Side-chain substitutions in a minibinder against a transcriptional regulator

The target is a transcriptional regulator, possibly a single domain of it: MAERASHRVAPEHTHPDDVPVQTALAALADPVRVTLVRELADSAEWTRSCGSFDVPVGKAALSHHFAVLRGAGLVEQRDEGPKRVNRLRREEFEARFPGLLDLVLRADRAH

The starting design is a minibinder of 82 residues: QRFREEPIPKTPEERRAREEREAESPEVARVIAALRRRIEQIRRSSGDGKEEVAKRKAEQIARILEEEGLYYMARQVRRSVQ

Predicted complex (target, then binder):
């Protein structure tokens, strides 16, 4: 898969304890990134590769979105052979920013 | 923009200057819009308790923002439930 060549070096992550609140808020301001986070929240950890998400962007644009999510402490990635798979850092992020993720995701009448 | 790296303002003038930088940030504007949309969705939910839930969520987030010195954002979040 094309991601393997660009992901040879392990992806860089920022732990939520080191994330400024504005960085977390900026990451959650984009509707594509909110969709990605919601889908990860609804999936088992480490089961979703970057190409599996139902979003209206191509794989190159997704690489940018995931870099933003990693830098905000929301997503952890790891390489499994040619694929890069994801988990939501839900417990770590909630501990750092109580209530913030729920506010963004749980808006029960989100369209 | 790295509001966390800035010292907490100590004077009214420093506070206003930081608020002006917040108000000029496109990222801050997008986040405020997203938070207001989420709060409005909560308020529009059926059931009488939802306006109070929206107010509590807004206040909780505003206090977190104030602890980080983000007074403009906190004010905009509180205004979303006025």
């Amino acid at each position: 898969m094309a991601e393997r060549a660009s992901h040879r070096v392990a992806p860089e992550h920022t732990h939520p304890d080191d994330v400024p609140v504005q960085t977390a808020l900026a990451a959650l301001a984009d509707p594509v990134r909110v969709t990605l986070v919601r889908e990860l929240a609804d999936s088992a950890e480490w089961t979703r590769s970057c190409g599996s998400f139902d979003v209206p962007v191509g794989k190159a644009a997704l690489s940018h979105h995931f870099a933003v999510l990693r830098g905000a402490g929301l997503v952890e990635q790891r390489d499994e052979g040619p694929k890069r798979v994801n988990r939501l850092r839900r417990e770590e992020f909630e501990a750092r920013f109580p209530g913030l993720l729920d506010l963004v995701l749980r808006a029960d009448r989100a369209h | 923009q790295r509001f966390r790296e800035e010292p907490i303002p100590k004077t009214p003038e420093e506070r206003r200057a930081r608020e002006e930088r917040e108000a000029e940030s496109p990222e801050v504007a997008r986040v405020i819009a997203a938070l207001r949309r989420r709060i409005e969705q909560i308020r529009r939910s059926s059931g009488d308790g939802k306006e109070e839930v929206a107010k509590r969520k807004a206040e909780q987030i505003a206090r977190i923002l104030e602890e980080e010195g983000l007074y403009y954002m906190a004010r905009q979040v509180r205004r979303s439930v006025q």

Every structure and every change in binding here comes from prediction, not measurement.

Problem. True or false: the binder substitution R38→K strengthens binding to the target.

Solution. False; predicted binding gets weaker, and the starting design remains the reference, the best design so far. In helix 2, binder R38 rests against target A107, despite the positive charge of the target's own R38 nearby. Lysine yields no reliable bound model, which suggests that charge alone cannot replace arginine.

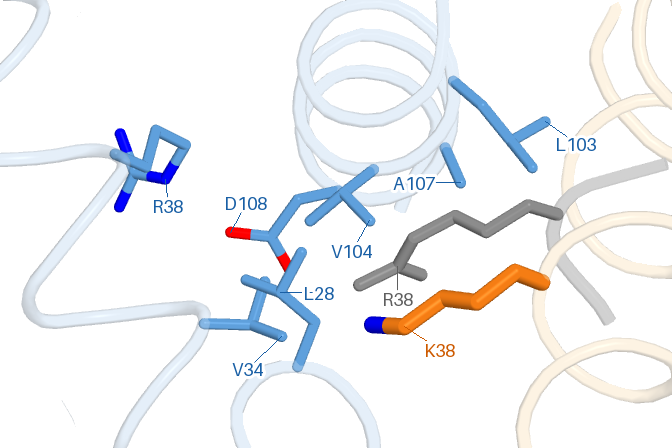
R38→K near target R38, A107 and D108, with the old side chain gray, the new one orange and target residues blue. Here and below, any dashes link polar atoms that lie close in one sampled model; the text counts only contacts that most of the models share.

Problem. Does Q41→Y make the binder–target association less stable?

Solution. Yes, the modelled association becomes less stable. Binder Q41, in helix 2, only grazes target A107 and H111. A bulky ring may fit poorly there, but the variant's placement is too uncertain to tell.

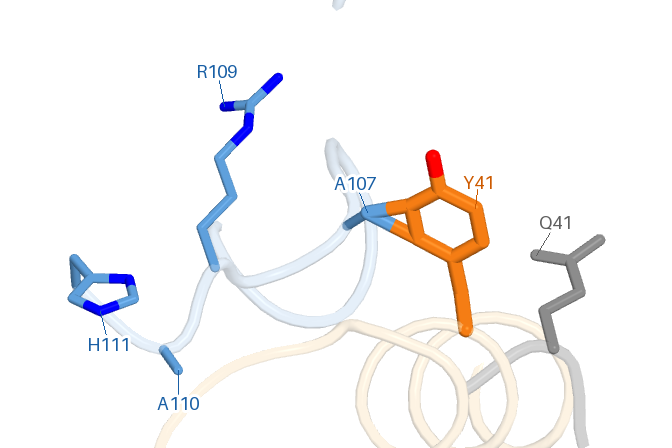
Q41→Y beside target A107 and H111.

Problem. Identify the impact of L35→F on binding strength.

Solution. Predicted binding strength decreases. L35, in the binder's helix 2, makes a hydrophobic contact with target L25. Phenylalanine is also hydrophobic yet gives no dependable pose, so its size or shape may be the obstacle.

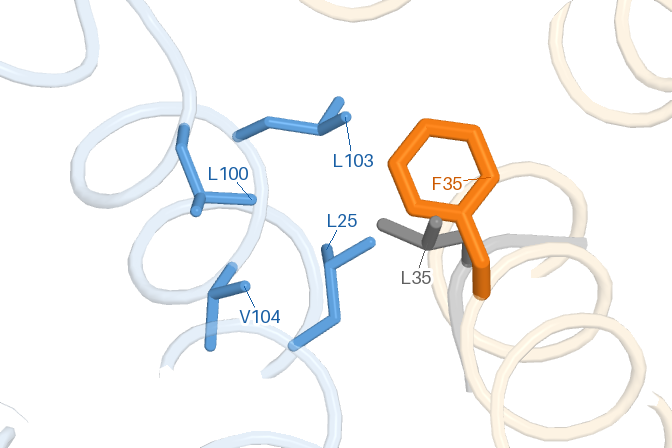
L35→F with target L25, L100, L103 and V104.

Problem. Is the E5→R variant worse at binding than the reference?

Solution. No, it is predicted to be better, and it becomes the reference. Binder loop residue E5 has no lasting target contact, while arginine comes near target R96. Two neighbouring positive charges do not explain the gain.

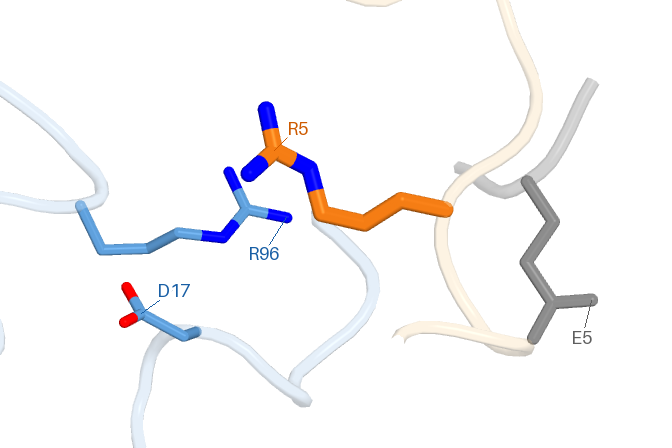
E5→R near target D17 and R96, with the old binder laid onto the new pose.

Problem. Would Q1→I + R4→M hurt the binder's grip on the target?

Solution. Yes, it is expected to weaken binding greatly. In the binder's opening loop, Q1 has no steady partner and R4 just brushes target P20. The variant cannot be placed reliably. Such sparse contacts do not explain the loss, and neither substitution can be singled out.

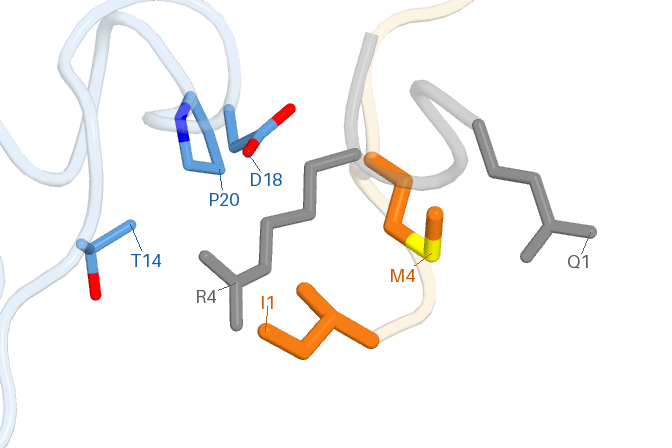
Q1→I + R4→M with target T14, D18 and P20.

Problem. Is binding to the target diminished in the E68→T variant?

Solution. Yes, predicted binding is sharply diminished. Binder E68, in helix 3, lies against target V21 and forms a salt bridge with target R96. Threonine gives no trustworthy pose, plausibly because a short, neutral side chain cannot supply that bridge.

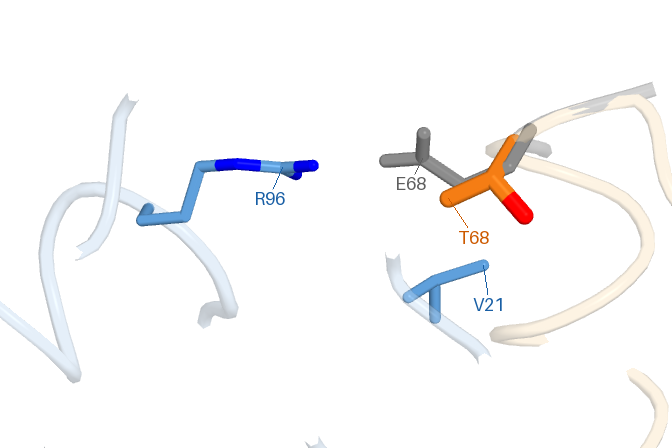
E68→T near target V21 and R96, with the variant laid onto the earlier pose.

Problem. True or false: R37→P strengthens binding to the target.

Solution. False; computed binding gets far weaker. Binder R37 has no persistent target contact, yet proline leaves the complex poorly defined. Proline lacks the backbone NH needed for helical hydrogen bonding, so it probably disrupts helix 2.

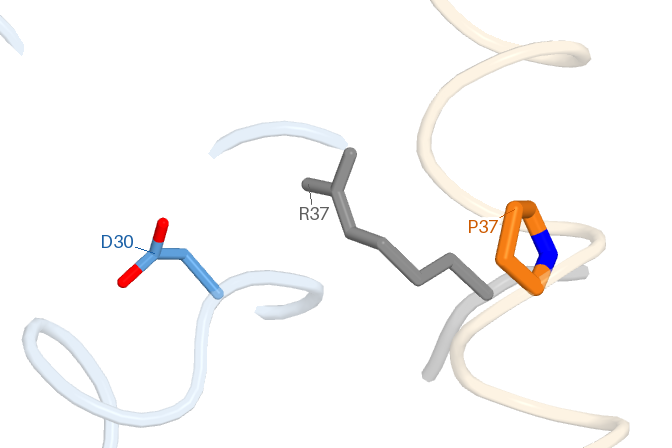
R37→P with target D30, the variant overlaid on the earlier pose.

Problem. Does K57→F + E67→R make the association less stable?

Solution. No, the predicted association becomes far more stable, and this variant is the new reference. Both positions lie in the binder's helix 3. K57 contacts target L103 and A107, and phenylalanine keeps both while adding V104; an aromatic ring likely suits this nonpolar patch better than a charged lysine. Position 67 goes from no steady contact to skimming target P98. The binder also shifts: its L70 meets target V21, while its V31 and L35 leave target A26 and L25, respectively. This round isolates neither substitution, so the gain belongs to the pair.

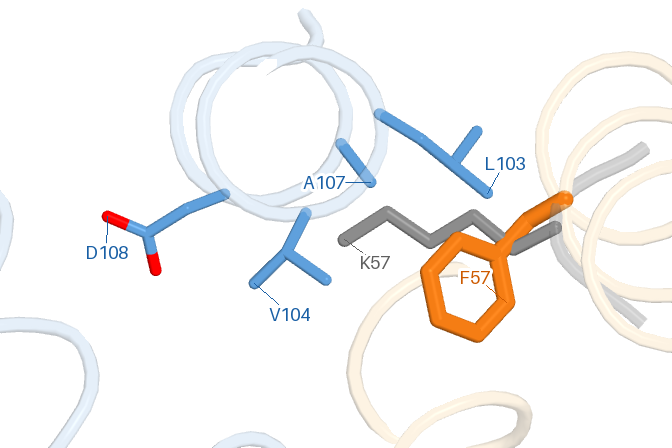
K57→F with target L103, V104 and A107.

Problem. Identify the impact of I61→T on binding strength.

Solution. Predicted strength is essentially unaffected, and the reference stands. Binder I61, in helix 3, touches target L25 and L103, whereas the smaller threonine keeps only L25. Its contact with L103 appears dispensable.

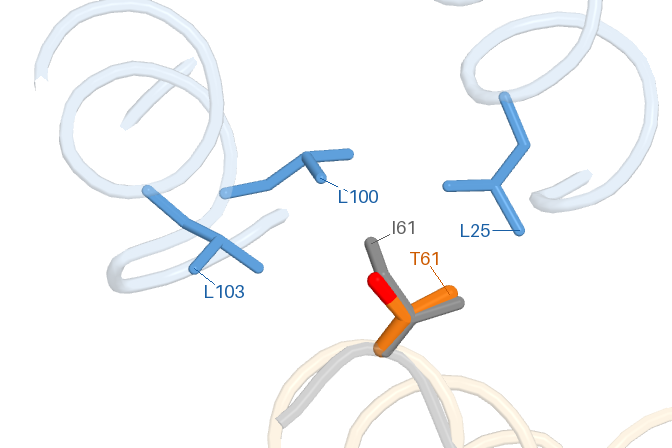
I61→T with target L25, L100 and L103.

Problem. Is the E68→Y variant worse at binding than the reference?

Solution. Yes, far worse in the prediction. Tyrosine retains target V21, adds F97 and hydrogen bonds to the R96 backbone, but the salt bridge is gone. The binder moves, its F3 losing target P20 and its R5 losing P20 and R96. Together with the threonine result, this suggests that the negative charge matters more than added packing.

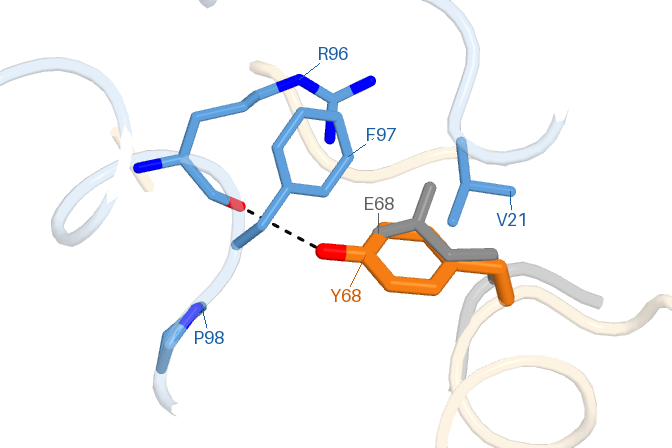
E68→Y with target V21, R96 and F97.

Problem. Would F3→M + L65→M hurt the binder's grip?

Solution. Yes, modelled binding would weaken greatly. Binder loop residue F3 covers target P20 and Q22, while methionine reaches only P20. Position 65, in helix 3, contacts target L25 either way. Elsewhere, binder V31 regains target A26 and binder L70 loses target Q22. The missing ring may matter, but the two substitutions are not tested separately.

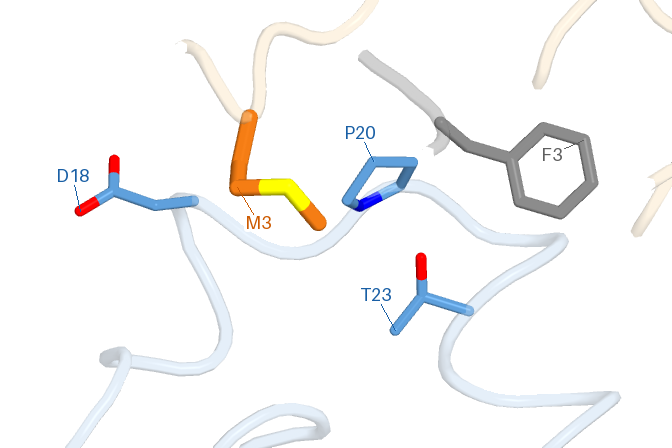
F3→M near target D18, P20 and T23, with the old binder laid onto the new pose.

Problem. Is binding diminished in the Q41→E variant?

Solution. No; predicted binding is about the same, and Q41 stays. This binder residue has no steady partner in the current pose, and glutamate barely reaches target H111, so it seems peripheral to the interface.

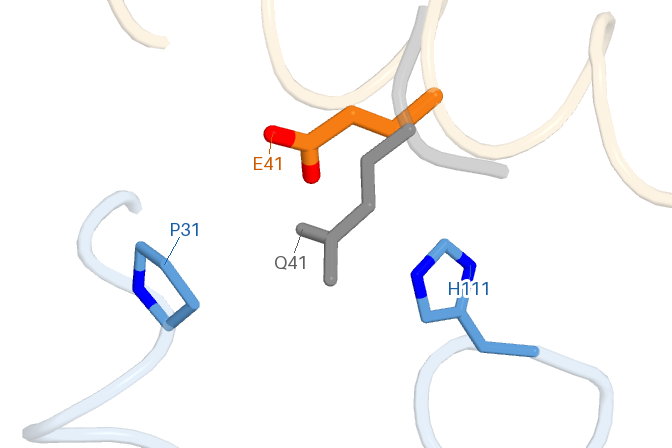
Q41→E with target P31 and H111.

Problem. True or false: R67→K strengthens binding to the target.

Solution. False; computed binding is essentially unchanged, and arginine is kept. Binder R67 only skims target P98, and lysine loses even that. Either positive residue appears to serve at this stage.

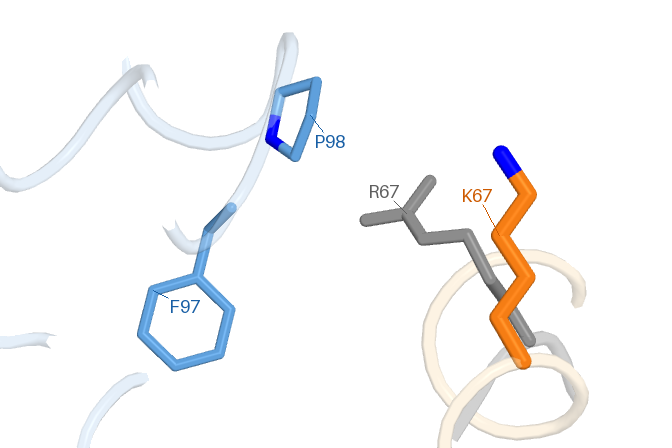
R67→K beside target F97 and P98.

Problem. Does R5→S make the association less stable?

Solution. Yes, the predicted association becomes far less stable. In the current reference, binder R5 hydrogen bonds to the backbone of target D17 and lies along P20 and R96, despite the latter's like charge. Serine, probably too short, holds none of these contacts, and binder L70 also loses target Q22.

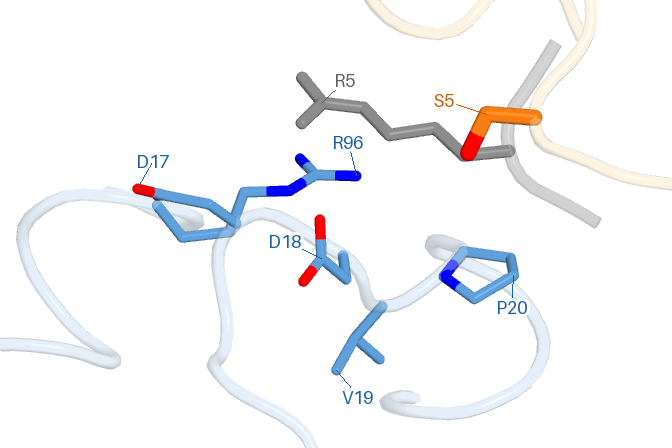
R5→S with target D17, P20 and R96.

Problem. Identify the impact of R5→L on binding strength.

Solution. Predicted strength decreases, though less than with serine. Leucine nestles against target D18, V19 and P20 but gives up the D17 hydrogen bond and the R96 contact, and binder L70 again loses target Q22. Nonpolar bulk seems to replace only part of what arginine offers.

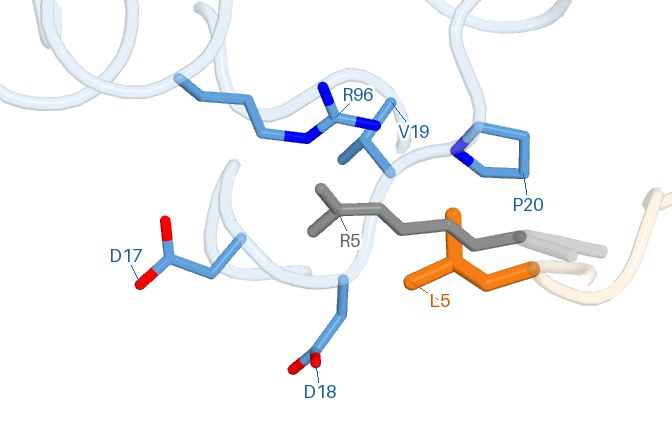
R5→L with target D17, D18, V19 and P20.

Problem. Is the Q60→G variant worse at binding than the reference?

Solution. No, it is predicted to be better, and it becomes the reference. Binder Q60, in helix 3, leans on target L103, which glycine hardly touches. However, binder K50 and R67 gain hydrogen bonds to the target backbone at A110 and P98, respectively, and binder V53 meets A110, while binder I42 leaves target A107. Glycine usually destabilizes a helix, but removing this side chain may let helix 3 settle better against the target.

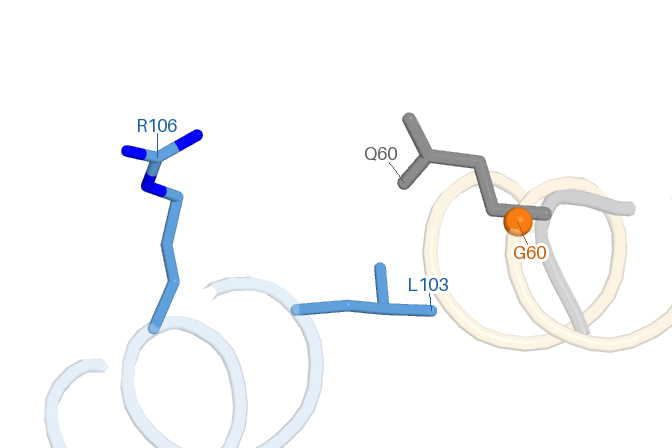
Q60→G beside target L103 and R106.

Problem. Would A34→K + K50→R hurt the binder's grip?

Solution. No, binding is expected to hold steady, and the reference is unchanged. In the binder's helix 2, A34 brushes target A29, and lysine adds only a light touch on A26. In helix 3, position 50 moves its hydrogen bond from the backbone of target A110 to that of A107. Binder L35 regains target L25 while binder V53 loses target A110, so gains and losses may cancel.

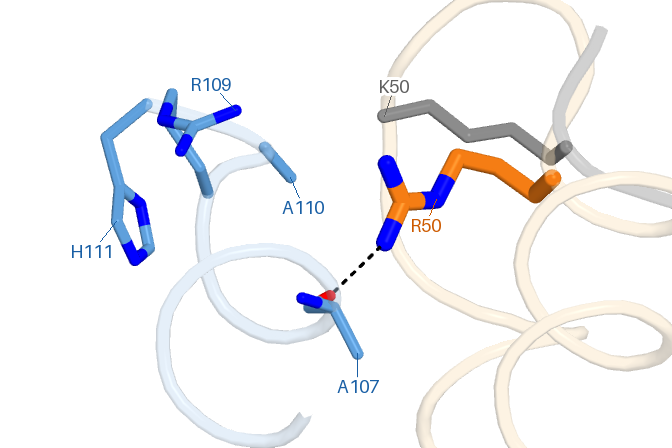
K50→R with target A107 and A110.

The best design carries E5→R + K57→F + Q60→G + E67→R and is predicted to bind far better than the start, with a confidently modelled interface: QRFRREPIPKTPEERRAREEREAESPEVARVIAALRRRIEQIRRSSGDGKEEVAKRFAEGIARILEREGLYYMARQVRRSVQ

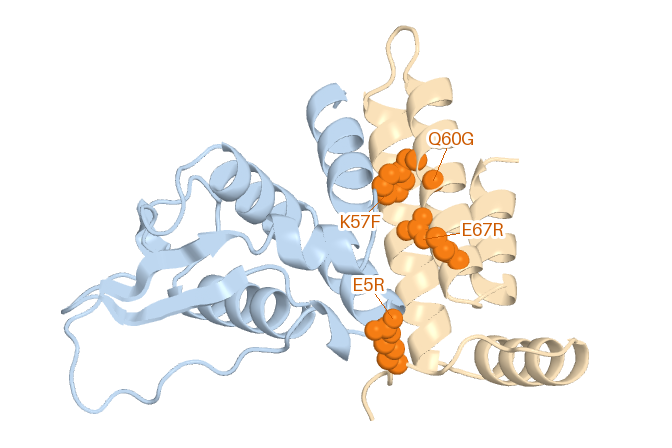
The final complex, with the target pale blue, the binder pale orange and side chains that differ from the start as orange spheres.

What does this target want from a binder? The predictions favor a hydrophobic face on helix 3. Binder F57 covers target L103, V104 and A107, binder V53 meets A107 and A110, and binder I61, I64 and L65 together contact target L25, L100 and L103. Just beyond, binder L70 and M73 cover the target's V21 and Q22 region. Glycine is preferred to glutamine at binder position 60, and threonine is tolerated at 61.

Around that face, the predictions favor specific polar partners: binder E68 in a salt bridge with target R96, binder R38 in one with target D108, and long basic side chains at binder positions 50 and 67 reaching the target backbone. In the binder's opening loop they favor arginine at 5, for target D17 and P20, and possibly an aromatic ring at 3, for P20 and Q22.

They disfavor neutral replacements for binder E68, shorter side chains at 5, lysine at 38 and proline within helix 2, as well as aromatic rings at 35 or 41, at least in the starting design.